# A nanobody against shikimate kinase, substitution by substitution

The surface we are looking at belongs to shikimate kinase from Sphaerobacteraceae. The nanobody covers a glycine-containing loop and the helix after it, a second loop carrying a histidine, and a helical region where arginines sit beside aromatic and aliphatic side chains.

Target sequence: MRIAVVGVCASGKTTIVRALRQAGYDAYVVAQEHSIIPDLWRRSRPDHVVVLEADLETIRQRRGPAWPEWLYRTQCDRLADARANATVTIDTGALTVDETVRAILAAIESRE

Starting nanobody: QVQLQESGGGLVQAGGSLRLSCAVSGISASELTTYWYRQAPGKQRELVAIIADSGVIEYADSAKGRFTISRDNTKNTVYLQMDNLKPEDTAVYYCNADREEEFYWGQGTQVTVSS

A model of the two together, with the target as the first chain:
């Protein structure tokens, strides 16, 4: 089972992938937020795609106040195909790492 | 330890050119998304250019057509070529990078464009 994790910069992708791997899952990051290819995430043929979201205020708390709104919106737009096909979309500004991992695994189990 | 060191700033006349360097140590520059920011006196810091680890490049409107970001993996360095410089380009320029949401900053290099 292959789990692609995508999201805007500073949405928590690396932290969540590490936690999923520690739980024994084949999880990995796809840099969809940096891609002009709308469906880059599909190329690795994942069984599930997980979209992590955070609002601009949360991103600025993590990256600093100079993080531009135009870049945030561009990255959100690049995630549109992944969001439309996501097993789950999770707001990481609202949840802990453990809560996020549990929500991901619950969503995967309901689809299997 | 990942470190970023900017260089190449200085005094230049309007219409001139400078090439800024961001030397990367502790990691391959090809694993980083690298950003150039600038901060002019009395202004907020602003993003100028991005080169993603994938090689995708983005520019702020103020930089389009005059500035070029590039990466040389053999020298482990990211560059900002600045052409047709104007006095409003006067600022401290900062190299910033991330890898899987770990963030790094350089100390900055001063660019001064005289009329």
């Amino acid at each position: 089972m292959r789990i692609a994790v995508v999201g805007v910069c500073a949405s928590g992708k690396t932290t969540i992938v590490r936690a999923l791997r520690q739980a024994g899952y084949d999880a990995y990051v796809v840099a969809q937020e940096h891609s002009i290819i709308p469906d880059l995430w599909r190329r690795s043929r994942p069984d599930h795609v997980v979209v992590l979201e955070a609002d601009l205020e949360t991103i600025r708390q993590r990256r600093g106040p100079a993080w531009p709104e135009w870049l945030y919106r561009t990255q959100c737009d690049r995630l549109a195909d992944a969001r439309a096909n996501a097993t789950v979309t999770i707001d990481t500004g609202a949840l802990t790492v453990d809560e996020t991992v549990r929500a991901i695994l619950a969503a995967i189990e309901s689809r299997e | 330890q990942v470190q970023l060191q900017e260089s190449g700033g200085g005094l230049v006349q309007a219409g001139g050119s400078l090439r800024l360097s961001c030397a990367v140590s502790g990691i391959s520059a090809s694993e980083l998304t690298t950003y150039w920011y600038r901060q002019a006196p009395g202004k907020q810091r602003e993003l100028v250019a991005i080169i993603a680890d994938s090689g995708v490049i983005e520019y702020a409107d103020s930089a389009k057509g005059r500035f070029t970001i590039s990466r040389d993996n053999t020298k482990n360095t990211v560059y900002l070529q600045m052409d047709n410089l104007k006095p409003e380009d006067t600022a401290v320029y900062y190299c910033n990078a991330d890898r899987e949401e770990e963030f790094y900053w350089g100390q900055g290099t001063q660019v001064t464009v005289s009329s």

Residues are numbered sequentially along each chain, not by an antibody scheme. All structures and binding effects here are computed, and none has been measured. We compare each variant with the reference, the best design up to that point, beginning with the starting nanobody.

## 1. E101H and F103E

Together, the CDR3 substitutions E101H and F103E are predicted to destabilize the complex greatly. In the reference, binder E101 hydrogen-bonds to the target backbone from A10 through K13 and forms a salt bridge with K13, while binder F103 rests against target R63. The variant cannot be placed reliably, and either the lost carboxylate or the lost ring could be responsible.

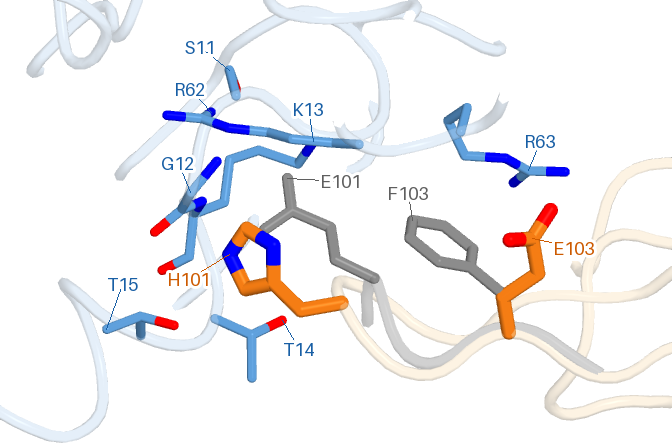
E101H and F103E laid onto the reference pose near target K13 and R63, with old side chains gray, new ones orange and target residues blue. In every panel, a dashed line is a polar contact in that particular model; the description keeps to bonds found in a majority of the models.

## 2. E58A

E58A, in CDR2, is predicted to destabilize the complex. The glutamate forms a salt bridge with R78 on a target helix. No dependable pose emerges, but alanine presumably leaves that arginine without a polar partner.

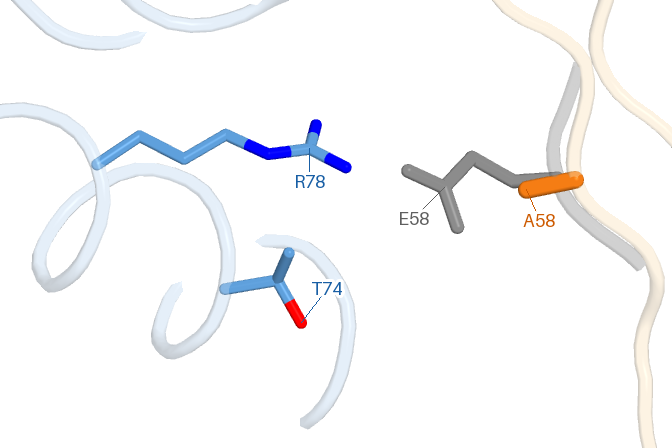
E58A laid onto the reference pose beside target T74 and R78.

## 3. E58W and E101S

With E58W and E101S, the prediction is a strongly destabilized complex. Both acids go, the one paired with target R78 and the one paired with target K13. The binding geometry becomes uncertain, and this pair alone cannot tell us which loss matters more.

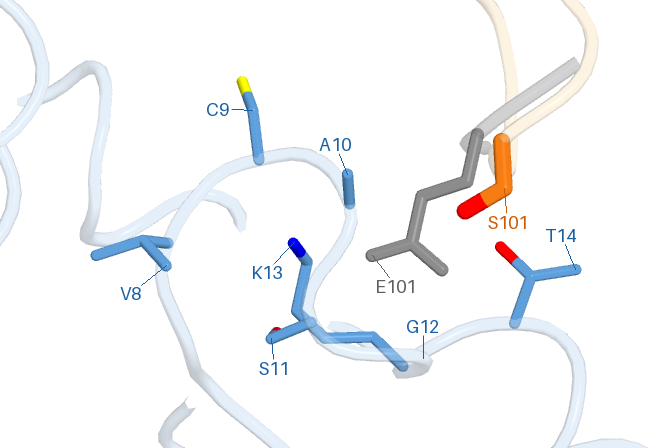
E101S laid onto the reference pose beside target V8 through T14.

## 4. Y59F and D98P

Combining Y59F in CDR2 with D98P in CDR3 is predicted to destabilize the complex. Binder Y59 only grazes target W70, whereas D98 forms a salt bridge with target R63. Proline removes that charge and constrains the backbone, making it a plausible cause, though we have no clear pose to check.

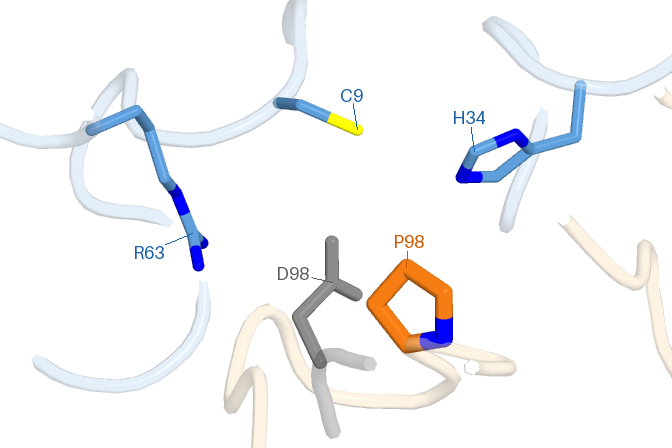
D98P near target C9, H34 and R63.

## 5. Y35G

On its own, Y35G in CDR1 is predicted to destabilize the complex. The tyrosine lies against target R63 and W67, and aromatic rings suit the flat faces of both arginine and tryptophan. The variant's placement is unresolved, but glycine probably leaves a gap.

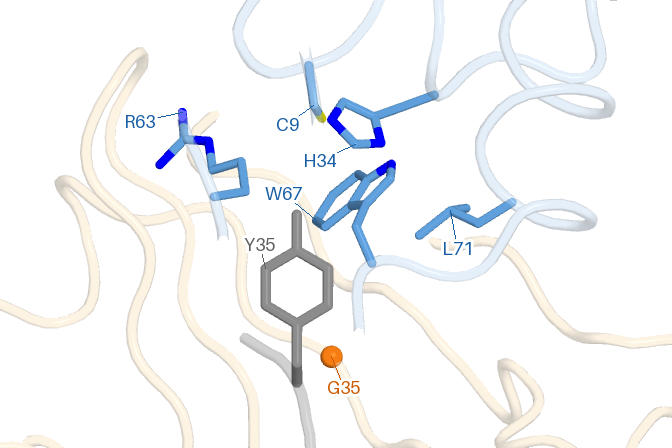
Y35G among target H34, R63, W67 and L71.

## 6. E58W

Now take E58W alone, which is predicted to destabilize the complex severely. The glutamate that pairs with target R78 is gone, and no trustworthy pose remains. The penalty exceeds that of alanine, suggesting that bulk adds a cost. Variant 3 therefore need not owe its large loss to E101S.

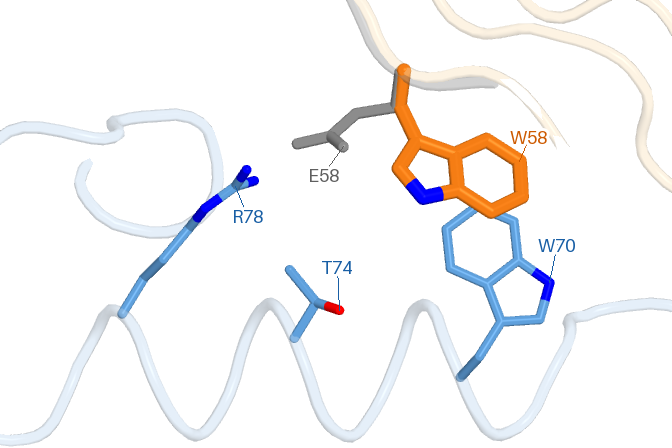
E58W laid onto the reference pose near target W70, T74 and R78.

## 7. Y35H and D98T

For Y35H with D98T, a large destabilization is predicted. Both original residues touch target R63, one through its ring and one through its charge. A smaller ring and a neutral threonine may hold that arginine poorly, although the model settles on no arrangement.

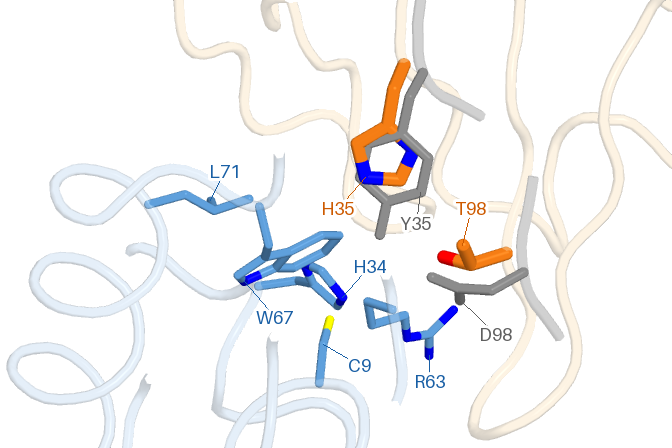
Y35H and D98T around target H34, R63 and W67.

## 8. E58Q and D98E

The pair E58Q and D98E is predicted to stabilize the complex. Binder Q58 replaces the salt bridge to target R78 with a hydrogen bond. E98 gives up the bridge to target R63 and only brushes it and C9.

Elsewhere, binder E100 gains a salt bridge with target R18, and E101 a hydrogen bond to the backbone of target T14. CDR3 may be settling more favorably, but we cannot credit either substitution separately. Both enter the reference.

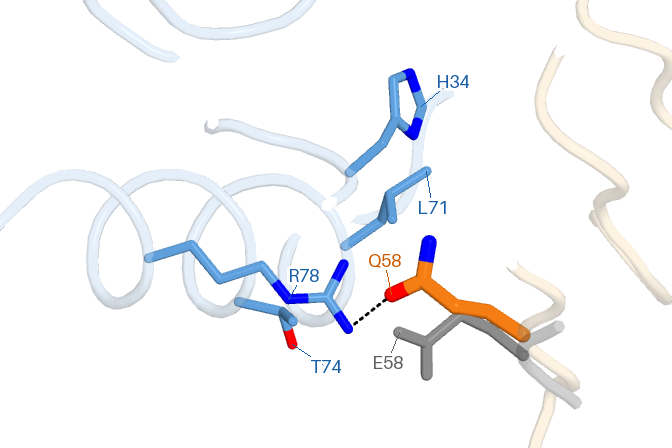
E58Q near target L71, T74 and R78.

## 9. A52P

A52P, in CDR2, is predicted to stabilize the complex. Like alanine, proline sits against target H34. The new contacts come from nearby binder V56, which makes a backbone-to-backbone hydrogen bond with H34 and leans on target I36. Proline may hold CDR2 in a shape that fits this target loop, and we carry it forward.

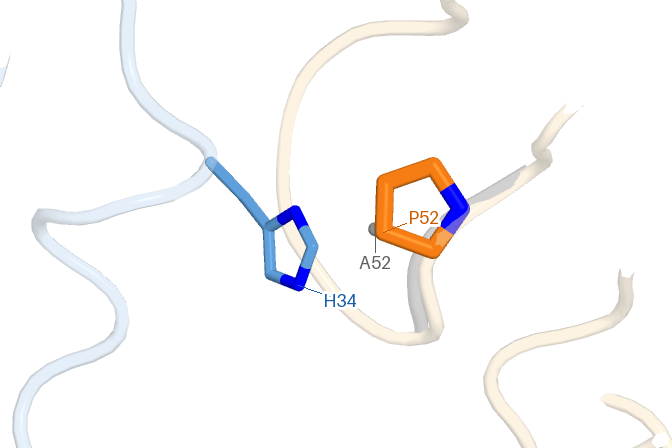
A52P beside target H34.

## 10. T33D and F103Y

Introducing T33D in CDR1 and F103Y in CDR3 is predicted to stabilize the complex. Binder T33 by now hardly reaches target H34, whereas aspartate hydrogen-bonds to it. Y103 keeps an aromatic ring against target R63, and binder E101 gains a hydrogen bond to the backbone of target T15. The added polar contacts may explain the gain, and both substitutions join the reference.

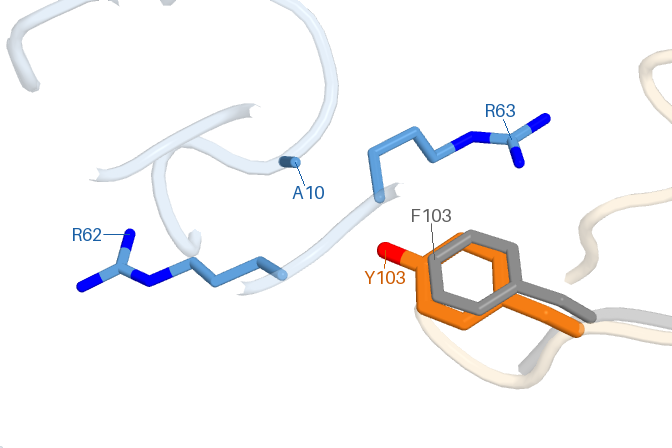
F103Y near target A10, R62 and R63.

## 11. P52A and Q58L

P52A with Q58L is predicted to destabilize the complex sharply. The proline beside target H34 is removed, and leucine cannot reproduce glutamine's hydrogen bond to target R78. Both ends of this CDR2 segment may suffer, though the pose is too uncertain to say.

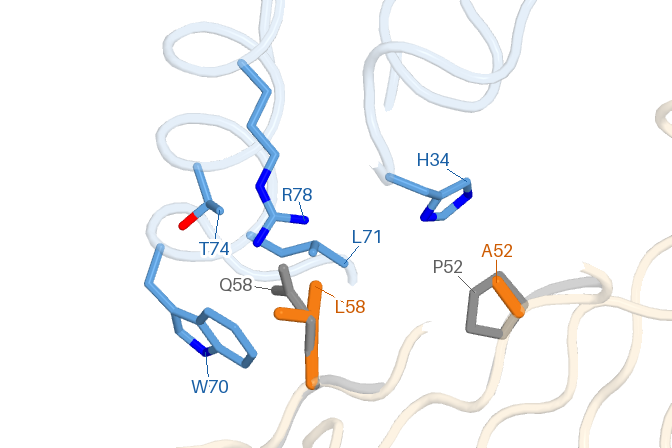
Q58L and P52A with target H34, W70 and R78.

## 12. I50W and S54T

The CDR2 substitutions I50W and S54T are predicted to destabilize the complex substantially. Tryptophan keeps isoleucine's contact with target L71 and also reaches H34. T54 makes a backbone hydrogen bond to H34, which serine only skimmed. However, binder Q58 loses its hydrogen bond to target R78, perhaps because the larger ring displaces the loop.

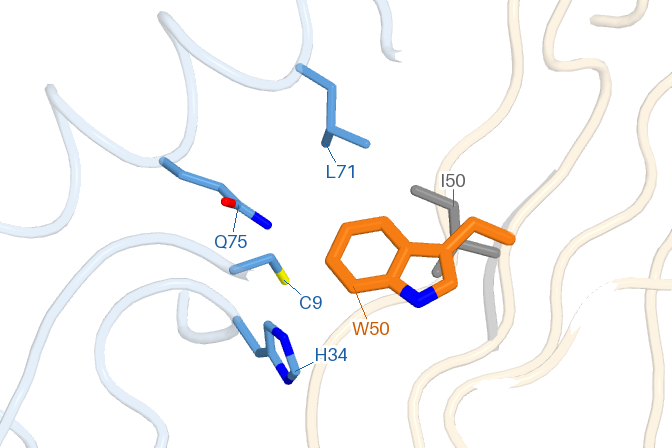
I50W among target H34, L71 and Q75.

## 13. G55D and Q58L

When G55D accompanies Q58L, the complex is predicted to be strongly destabilized. Glycine scarcely meets target H34; aspartate presses against it and hydrogen-bonds to target S35. Leucine loses the hydrogen bond to target R78.

Binder Y35 and E98 gain polar contacts with target R63, but binder V56 and E101 lose their backbone partners at target H34 and T15, respectively. The gains apparently do not compensate.

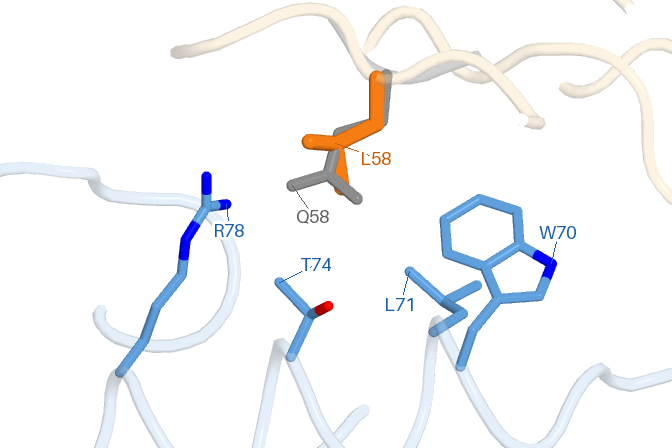
Q58L near target W70, L71 and R78.

## 14. G55Y and E101D

A major destabilization is predicted for G55Y with E101D. Tyrosine spreads over target A31, H34 and L40, where glycine had little contact. The shorter D101 keeps hydrogen bonds to target T14 and T15 but loses the one to the K13 backbone. Binder Y35 and E98 again gain polar contacts with target R63. Reduced reach or a strained CDR2 could be responsible, but the contacts do not readily explain so large a loss.

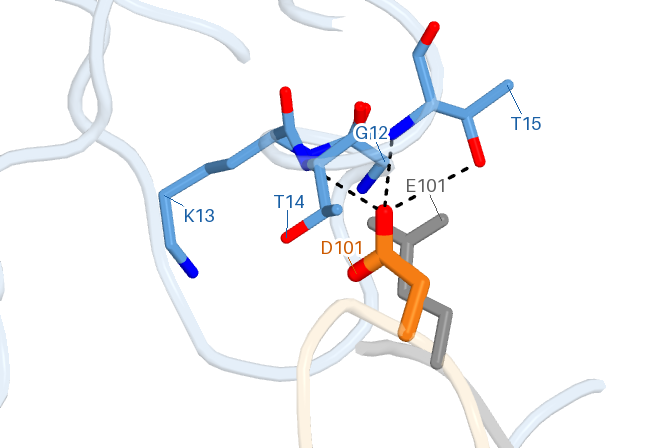
E101D beside target G12, K13, T14 and T15.

## 15. P52A and Q58E

Restoring two starting residues, through P52A and Q58E, is predicted to destabilize the complex greatly. Glutamate regains the salt bridge with target R78 and touches W70. Alanine still meets target H34, but binder V56 loses its contacts with H34 and I36. This mirrors variant 9 and supports a shaping role for proline, without isolating the effect of glutamate.

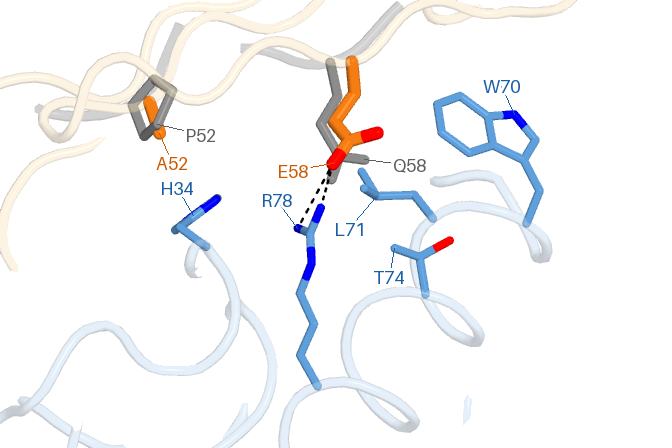
Q58E and P52A with target H34, W70 and R78.

## 16. G55L and N96E

G55L in CDR2 and N96E in CDR3 are together predicted to destabilize the complex heavily. Leucine adds bulk near target H34, and glutamate replaces an asparagine that hydrogen-bonds to target R63. An acid might seem suited to arginine, but it could repel nearby binder E98. With no credible pose, the cause stays open.

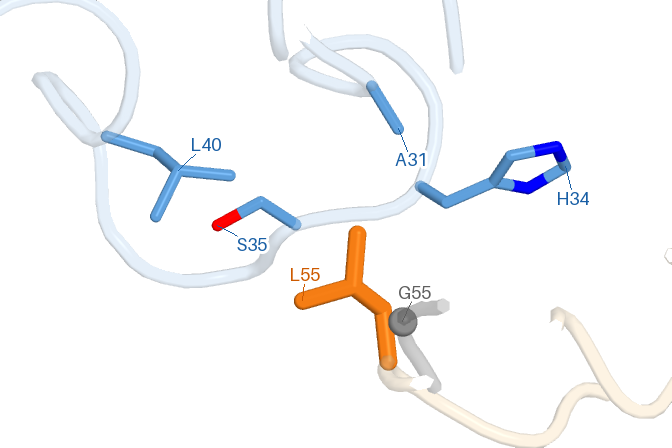
G55L near target A31, H34, S35 and L40.

## What this target wants

The best design is variant 10, which carries T33D, A52P, E58Q, D98E and F103Y. Its interface is modelled with confidence, and its predicted binding is far better than that of the starting nanobody.

Its sequence: QVQLQESGGGLVQAGGSLRLSCAVSGISASELDTYWYRQAPGKQRELVAIIPDSGVIQYADSAKGRFTISRDNTKNTVYLQMDNLKPEDTAVYYCNAEREEEYYWGQGTQVTVSS

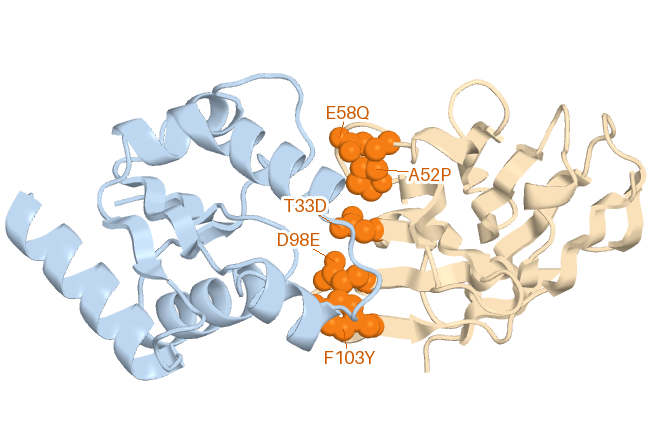
The whole final complex, with the target pale blue, the binder pale orange and side chains that differ from the start as orange spheres.

In CDR3, the predictions favor glutamates: binder E101 reaching the backbone of target K13 through T15, and E100 pairing with target R18. Around target R63, they favor aromatic rings at binder positions 35 and 103, with N96 as a hydrogen-bond partner.

At the target's H34 loop, they favor binder P52, apparently positioning V56, alongside a hydrogen bond from D33. Target R78 is best served by a polar, flexible residue at binder position 58, here glutamine. Binder Y37, R45, L47 and I50 supply packing across target A66, P68, W70 and L71.

The predictions argue against alanine or tryptophan at binder position 58, glycine at 35 and removing the proline at 52. Leucine at 58, tryptophan at 50 and any tested replacement of G55 or E101 also look unfavorable, though these appear only in pairs. Added contacts are not enough in these models, and the favored designs keep the existing hydrogen-bond anchors engaged.